Designing an antibody Fv against a PadR family transcriptional regulator

Target, a PadR family transcriptional regulator: MAIHDGDLELLLLTLLEGTERYGLDLAKELRGMTGGDVDLNAGTLYPALHRMEKRGWLTSDARPSPRGGHAMRYYRLSDEGGQALNAKRDAYRKWHTGLTERWGNR

Starting Fv, numbered sequentially along each chain: VH: QVQLVQSGAEVKKPGASVKVSCKASGYNFTRYYMHWVRQAPGQRPEWMGWINSKSGETKYSQKFQDRVNLTRDTSASTVFMELINLRFEDTAIYYCIRNNNGAPWGQGTLVTVSS VL: EIVLTQSPLSLPVTLGQPASISCRSSQDLLDSDQDYILNWFQQRPGQSPRRLIYKADIRDSGVPDRFSGSGSGTDFTLRISRVEAEDIGVYYCMQDLKFPLTFGQGTRLEIK

Here is the predicted structure of the unmutated complex.
């Protein structure tokens, strides 16, 4: 299933709220959160993370392995990212409320 | 705002030791490693090592591993770099750098080794 | 260890003209997250280095948009679209993909 950049951004911001995650963990969590509807390959996930960091919503750092293997990069929300999440979540809630009221799921 | 503030300049004799402090503010100190580099006059910066601010784990450059010791005080959000058995070629500006893609740098601490 | 080679080492420029600084790495700087772990710093006389660009092309907050970074693999470029007098200083590339952290030789930017 194709996913628009704005929807992917909301999902990634949500998964990073109050926590730090590395890229493969984010991919795993996206699959679980969406019931398998979002199954991103590296060619989609990592460019999205790069764009969001360039936009100032994320920060990241590489952490050395205690055993001397390759470092893993952990992502987290910046303050601006937290603000973006709050704004996007509020907008989504308004849409959800409007749609569900029309559908009669009160 | 993220800041790294280092202790002041030092003048030392050969064979002595120096301990430079780096106090962090404006961020969660334990979430980032701290690097130390030095820059001799007219030369590029040279990496000395890092310390994990949370655990205290360190890794040192092979060049410095016998003479450098990195420590931290988490309650003071401060890291320390000690260099022993100073030589004339240790004259340099010493910097702490937060491990966040190389920023920020402390303001630097000039250590001059002279007789 | 990863060796970074900058060119030119001295860069005289006329105010208002563009400038480009090259950094070549002895190894590919791509990490597991498909980012190029190459950073650019400006060191004005008597000051500590200031980060301009990280991950090859992400401009740091407060850095003028006349600074840009590009490149991939082993070849990276810092560009200044219009040099201003405040841009005088030494520019370094640095990699933090692997330890030890390593720096280029520096490029001294001077006004003609």
């Amino acid at each position: 299933m194709a996913i628009h950049d704005g929807d992917l951004e909301l999902l990634l911001l949500t998964l990073l709220e109050g926590t730090e995650r590395y890229g493969l963990d984010l991919a795993k969590e996206l699959r679980g959160m969406t019931g398998g509807d979002v199954d991103l390959n590296a060619g989609t996930l990592y460019p999205a993370l790069h764009r969001m960091e360039k936009r100032g919503w994320l920060t990241s750092d590489a952490r050395p392995s205690p055993r001397g293997g390759h470092a893993m990069r952990y992502y987290r929300l910046s303050d601006e990212g937290g603000q973006a999440l709050n704004a996007k979540r509020d907008a989504y809630r308004k849409w959800h409320t409007g749609l569900t009221e029309r559908w009669g799921n009160r | 705002q993220v800041q790294l503030v280092q202790s002041g300049a030092e003048v030392k004799k050969p064979g002595a030791s120096v301990k430079v402090s780096c106090k962090a503010s404006g961020y969660n100190f334990t979430r980032y490693y701290m690097h130390w580099v030095r820059q001799a006059p007219g030369q590029r910066p040279e990496w000395m090592g890092w310390i994990n601010s949370k655990s205290g784990e360190t890794k040192y450059s092979q060049k410095f591993q016998d003479r450098v010791n990195l420590t931290r005080d988490t309650s003071a959000s401060t890291v320390f770099m000690e260099l022993i058995n100073l030589r004339f070629e240790d004259t340099a500006i010493y910097y702490c750098i937060r491990n966040n893609n190389g920023a920020p740098w402390g303001q630097g601490t000039l250590v001059t080794v002279s007789s | 260890e990863i060796v970074l080679t900058q060119s030119p080492l001295s860069l005289p420029v006329t105010l208002g003209q563009p400038a480009s600084i090259s950094c070549r790495s002895s190894q590919d700087l791509l990490d597991s997250d498909q980012d190029y772990i190459l950073n650019w710093f400006q060191q004005r006389p008597g000051q500590s280095p200031r980060r301009l660009i990280y991950k090859a092309d992400i401009r740091d907050s407060g850095v003028p948009d006349r600074f840009s970074g590009s490149g991939s693999g082993t070849d990276f470029t810092l560009r200044i679209s219009r040099v201003e007098a405040e841009d005088i200083g030494v520019y370094y590339c640095m990699q933090d993909l692997k330890f030890p952290l390593t720096f280029g030789q520096g490029t001294r930017l001077e006004i003609k």

All structures and effects described here come from computation, not from experiment.

1. Does VL Q34G+D35A reduce the binder's predicted affinity for the target? Yes, affinity is predicted to decrease. In the starting design, which is the first parent, VL Q34 rests against target A42 and Y46, and its CDR-L1 neighbour VL D35 hydrogen-bonds to target H50. Glycine and alanine lack the groups that make these contacts, which probably explains the loss, although the mutant cannot be placed reliably on the target and neither edit can be blamed alone. The parent is kept.

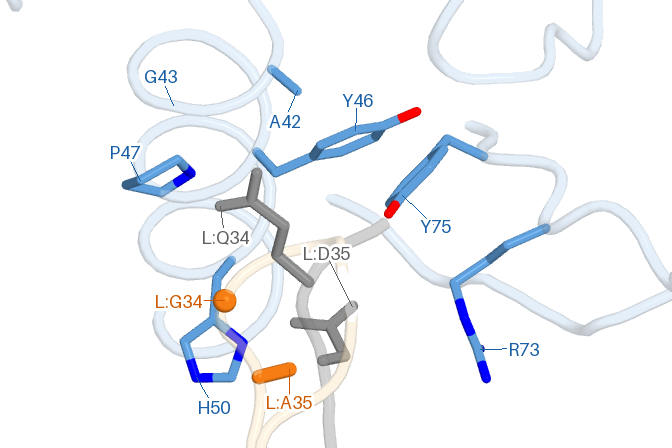
VL Q34G+D35A, with old side chains in gray, new ones in orange and target residues, including A42, Y46 and H50, in blue. Each close-up shows one of several predicted models, with close polar atoms joined by dashes; the text goes by what most predictions agree on, which may be fewer bonds.

2. Is the VH Y32R + VL D57Y mutant expected to bind more tightly than the parent? No, predicted binding is far weaker. VH Y32 in CDR-H1 only grazes target T59, D61 and R76, while VL D57 in CDR-L2 hydrogen-bonds to target H50. The mutant has no dependable pose. Arginine might be repelled by target R76, or tyrosine might be too bulky for the aspartate's place, but their effects cannot be separated. Both edits are dropped.

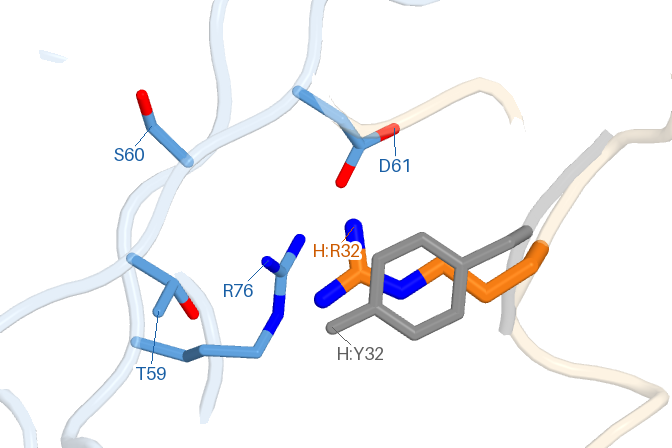
VH Y32R laid onto the parent's pose, beside target T59, S60, D61 and R76.

3. Is VH N100T a predicted upgrade over the parent for binding? Yes, it is modelled as an upgrade. The asparagine in CDR-H3 hardly reaches target S60, whereas threonine packs against target D61. Elsewhere, VH Y32 gains contact with target R63, and VH N52 with target P64. The compact, branched side chain may fit this target strand better and help the neighbouring loops settle. This mutant becomes the parent.

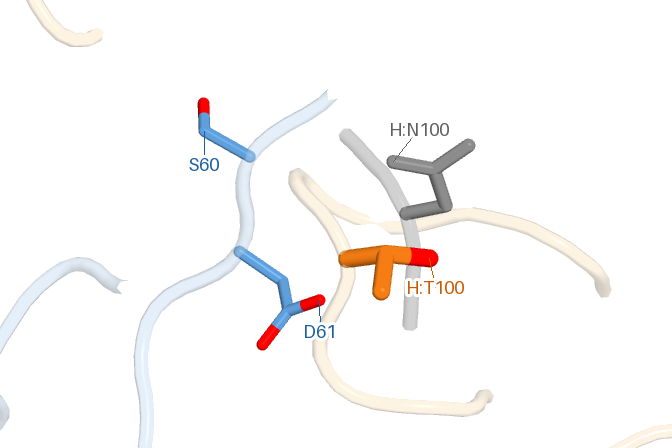
VH N100T with target S60 and D61.

4. Does VH N101H lower the computed affinity? Yes, computed affinity falls sharply. VH N101 in CDR-H3 makes only glancing contact with target S60 and R73, yet with histidine there the model finds no convincing placement for the Fv. Such faint contacts do not explain so large a loss, though there may be too little room for a ring. The edit is discarded.

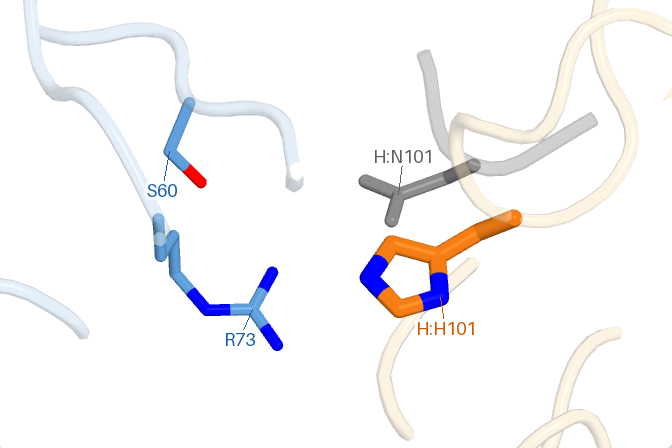
VH N101H with target S60 and R73.

5. Is the VH N101P + VL K98M mutant predicted to hold the target more tightly than the parent? Yes, modelled binding is tighter. VL K98 in CDR-L3 has no lasting contact, but methionine lies against target G69 and H70. VH P101 brushes target T59, where the asparagine brushed S60 and R73. The Fv shifts, so that VH W50 and VH K59 pack against target P64 and VH R31 gains a backbone hydrogen bond to target R76. VH R31 also leaves its salt bridge with target E20 and the like charge of target R63, and VH Y32 loses a hydrogen bond to target D61. Methionine plausibly offers the target loop a better nonpolar surface, and proline may stiffen CDR-H3, but neither can be credited alone. Both are carried forward.

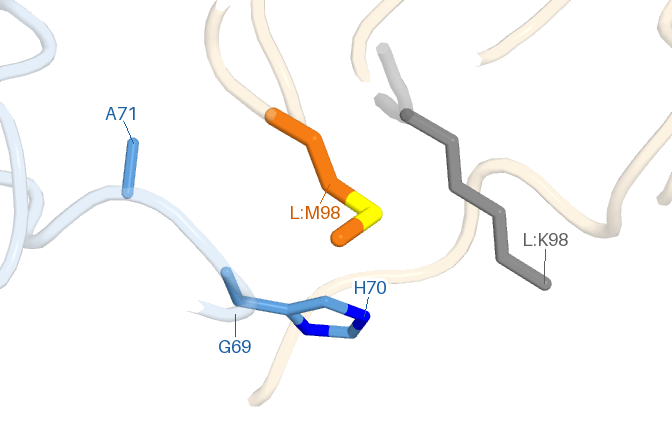
VL K98M with target G69, H70 and A71.

6. Does VH R31L+P101G improve on the parent's predicted binding? No, it is a large predicted downgrade. VH R31 in CDR-H1 makes a backbone hydrogen bond to target R76, despite their like charges, whereas leucine packs against target R63. Glycine loses the proline's light touch on target T59. In the altered pose, VH Y33 moves from target R63 to P64, VH N52 also meets P64, and VH Y32 meets target D61, while VH W50 and VH K59 lose their hold on P64. A more flexible CDR-H3 could be responsible, but the paired edits leave that open. The parent stays.

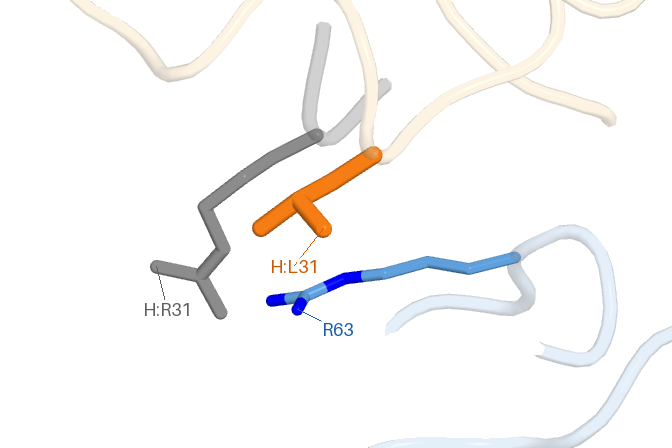
VH R31L beside target R63, with the parent laid onto the mutant's pose.

7. Does VL D96G reduce the modelled affinity? Yes, affinity is expected to drop steeply. VL D96 in CDR-L3 packs against target A62 and holds target R73 through a salt bridge and a backbone hydrogen bond. Glycine keeps no steady contact, and the Fv moves. VL K55 comes to rest on target R73, but VL I37 loses that residue, VL L97 loses its packing on target H70, and VH R31 loses its bond to target R76. The aspartate therefore appears to anchor the pose, and it is retained.

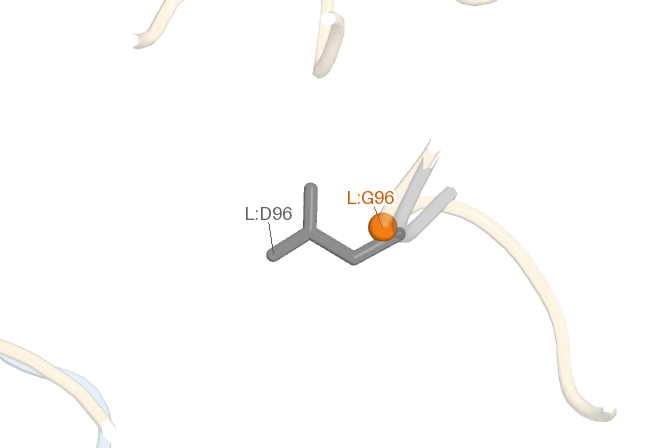
VL D96G, with the parent laid onto the mutant's pose and no target residue near enough to draw.

8. Is the VL D57W+M98H mutant computed to bind more tightly than the parent? No, computed binding is much weaker. In the parent, VL D57 hydrogen-bonds to target H50 and VL M98 covers target G69 and H70, while the mutant yields no trustworthy pose. As in mutant 2, a large aromatic replaces VL D57, which suggests that the site prefers a small polar group, but in each case another edit clouds the reading. Neither edit is kept.

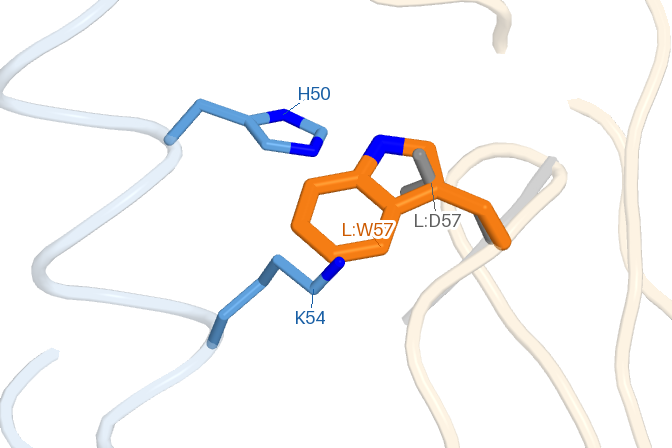
VL D57W laid onto the parent's pose, beside target H50 and K54.

9. Is VL I37A an upgrade for modelled binding? Yes, it is a predicted upgrade. The isoleucine in CDR-L1 leans on target R73, and alanine has no stable contact of its own. However, VL D31 now forms a salt bridge with target R73, and VL K55 packs against that arginine and trades its hydrogen bond to target S60 for one to target Y75. VL D96 loses its backbone bond to R73 but keeps the salt bridge. Removing bulk may let the target arginine sit better among its acidic partners. This mutant is the new parent.

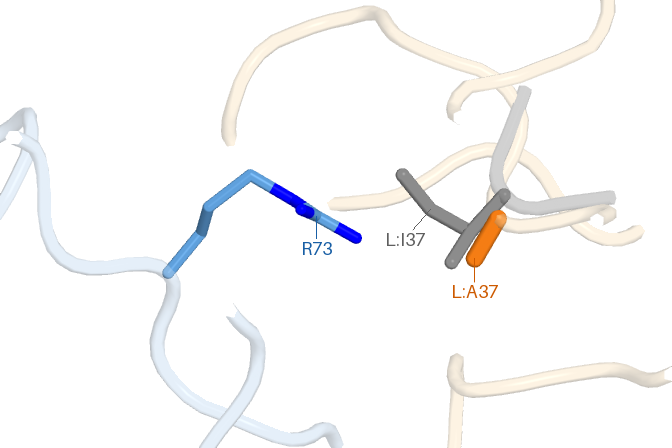
VL I37A with target R73.

10. Does VH N99H weaken the predicted affinity? Yes, predicted affinity decreases greatly. VH N99 in CDR-H3 both packs against and hydrogen-bonds to target D61, and the histidine mutant cannot be positioned with confidence. Histidine can also donate a hydrogen bond, but its larger ring probably cannot reproduce the small amide's fit against the strand. The parent is unchanged.

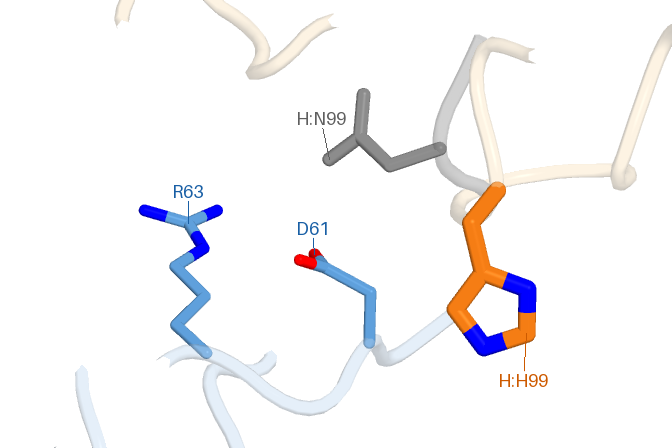
VH N99H laid onto the parent's pose, beside target D61 and R63.

11. Is the VL L97V mutant expected to bind more tightly than the parent? No, predicted binding is essentially unchanged. At this CDR-L3 position, leucine and valine both pack against target H70 and share a main-chain hydrogen bond with the backbone of target A71. That bond needs no side-chain atoms, and the smaller hydrophobic group apparently packs well enough. The parent keeps leucine.

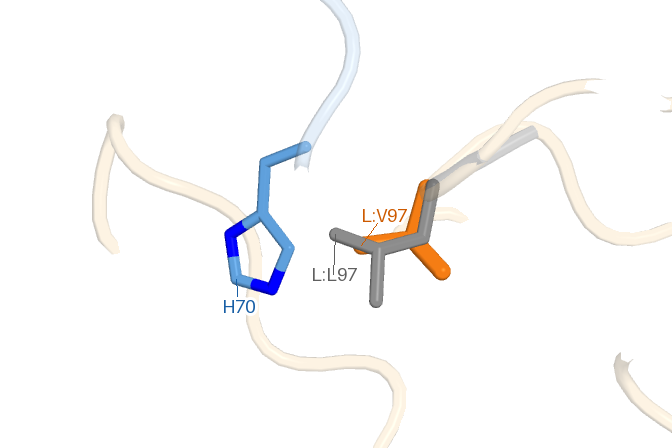
VL L97V with target H70.

12. Is VL D96N a step up from the parent in computed binding? No, it is modelled as a downgrade. Asparagine preserves the packing on target A62 but loses the salt bridge to target R73, and VH T100 loses its packing on target D61. Since the amide has nearly the shape of aspartate, the result points to the value of the negative charge. The larger loss with glycine, though from an earlier parent, suggests that packing matters too. The edit is set aside.

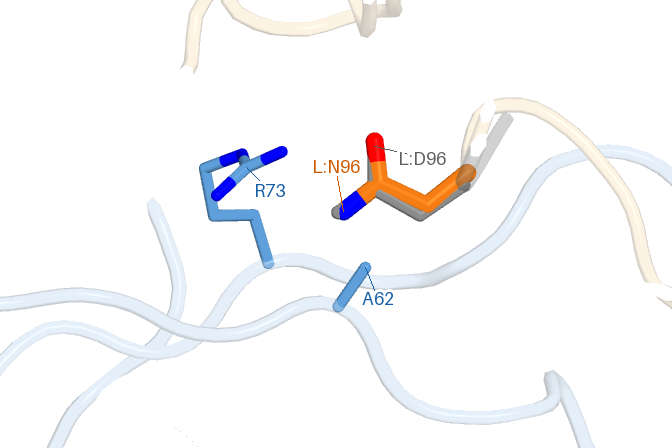
VL D96N with target A62 and R73.

13. Does VL I58T reduce the expected affinity? Yes, a large decrease is predicted. VL I58 in CDR-L2 lies across H50, E53 and K54 on a target helix, whereas threonine reaches only K54. VL D57 also loses its salt bridge with target K54, and VL K55 loses its hydrogen bond to target Y75 while moving away from the like charge of target R73. Even charged residues have nonpolar stems, and isoleucine probably covers these while steadying the polar contacts nearby. It remains in the parent.

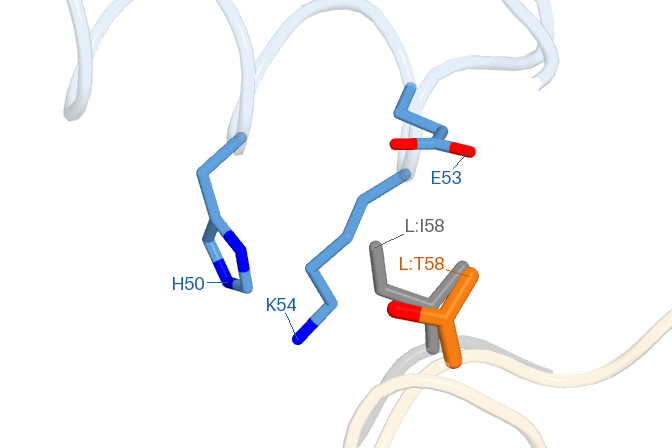
VL I58T with target H50, E53 and K54.

14. Is the VL L30A mutant modelled as a tighter binder than the parent? No, computed binding is about the same. Leucine and alanine at this CDR-L1 position both merely skim target H70. VL Q34 loses its packing on target A42 at no evident cost, so the leucine seems to contribute little to the interface. The edit is not adopted.

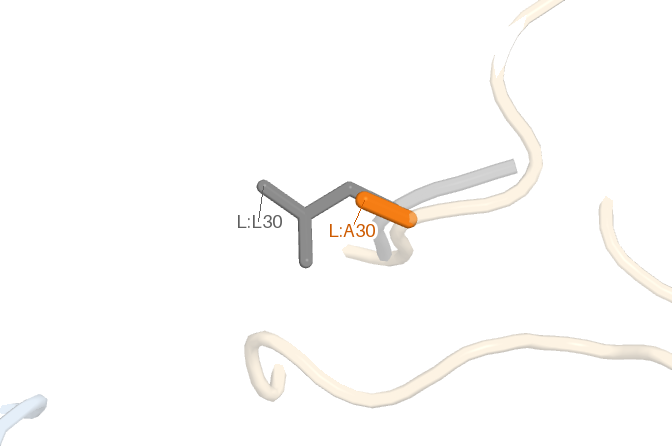
VL L30A, with no target residue close enough to show.

15. Is VH R31M a predicted upgrade over the parent? No, the prediction is a sideways move. Methionine keeps the backbone hydrogen bond to target R76 and removes the positive charge beside it, with no clear benefit. This tolerance hints that glycine did the damage in mutant 6, although leucine need not behave like methionine. The parent stands.

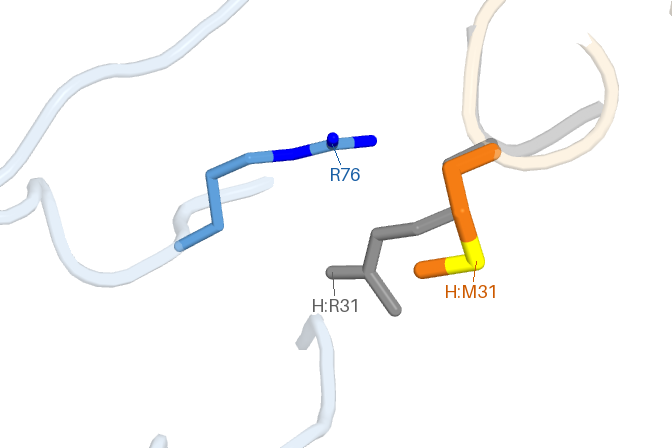
VH R31M with target R76.

The best design is mutant 9, which carries VH N100T+N101P and VL I37A+K98M. It has a confidently modelled interface and is predicted to bind far better than the starting Fv.

Its sequence: VH: QVQLVQSGAEVKKPGASVKVSCKASGYNFTRYYMHWVRQAPGQRPEWMGWINSKSGETKYSQKFQDRVNLTRDTSASTVFMELINLRFEDTAIYYCIRNTPGAPWGQGTLVTVSS VL: EIVLTQSPLSLPVTLGQPASISCRSSQDLLDSDQDYALNWFQQRPGQSPRRLIYKADIRDSGVPDRFSGSGSGTDFTLRISRVEAEDIGVYYCMQDLMFPLTFGQGTRLEIK

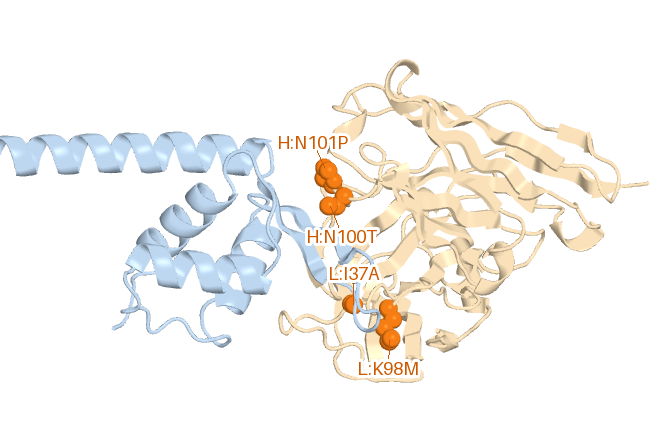
The whole final complex, with the target in pale blue, the Fv in pale orange and the side chains that differ from the start as orange spheres.

Around target R73, the predictions favor acidic partners and room to reach them: aspartate at VL 96, supported by VL D31, with a small residue at VL 37. On the target helix bearing H50, E53 and K54, they favor hydrophobic isoleucine at VL 58 amid the polar contacts of VL D35, Y54, K55 and D57. Along target T59 to D61, they favor the compact CDR-H3 run of VH N99, T100 and P101. Against the target loop at G69 and H70, they favor nonpolar side chains, with leucine or valine at VL 97 and methionine at VL 98, though the gain from that methionine cannot be separated from that of VH P101. VL 30 tolerates alanine, and VH 31 tolerates methionine.

The predictions argue against removing the charge at VL 96, shrinking VL 58 to threonine, or putting histidine at VH 99 or 101. With less certainty, because the edits come in pairs, they also disfavor large aromatics at VL 57, glycine at VH 101, and stripping the side chains of VL Q34 and D35.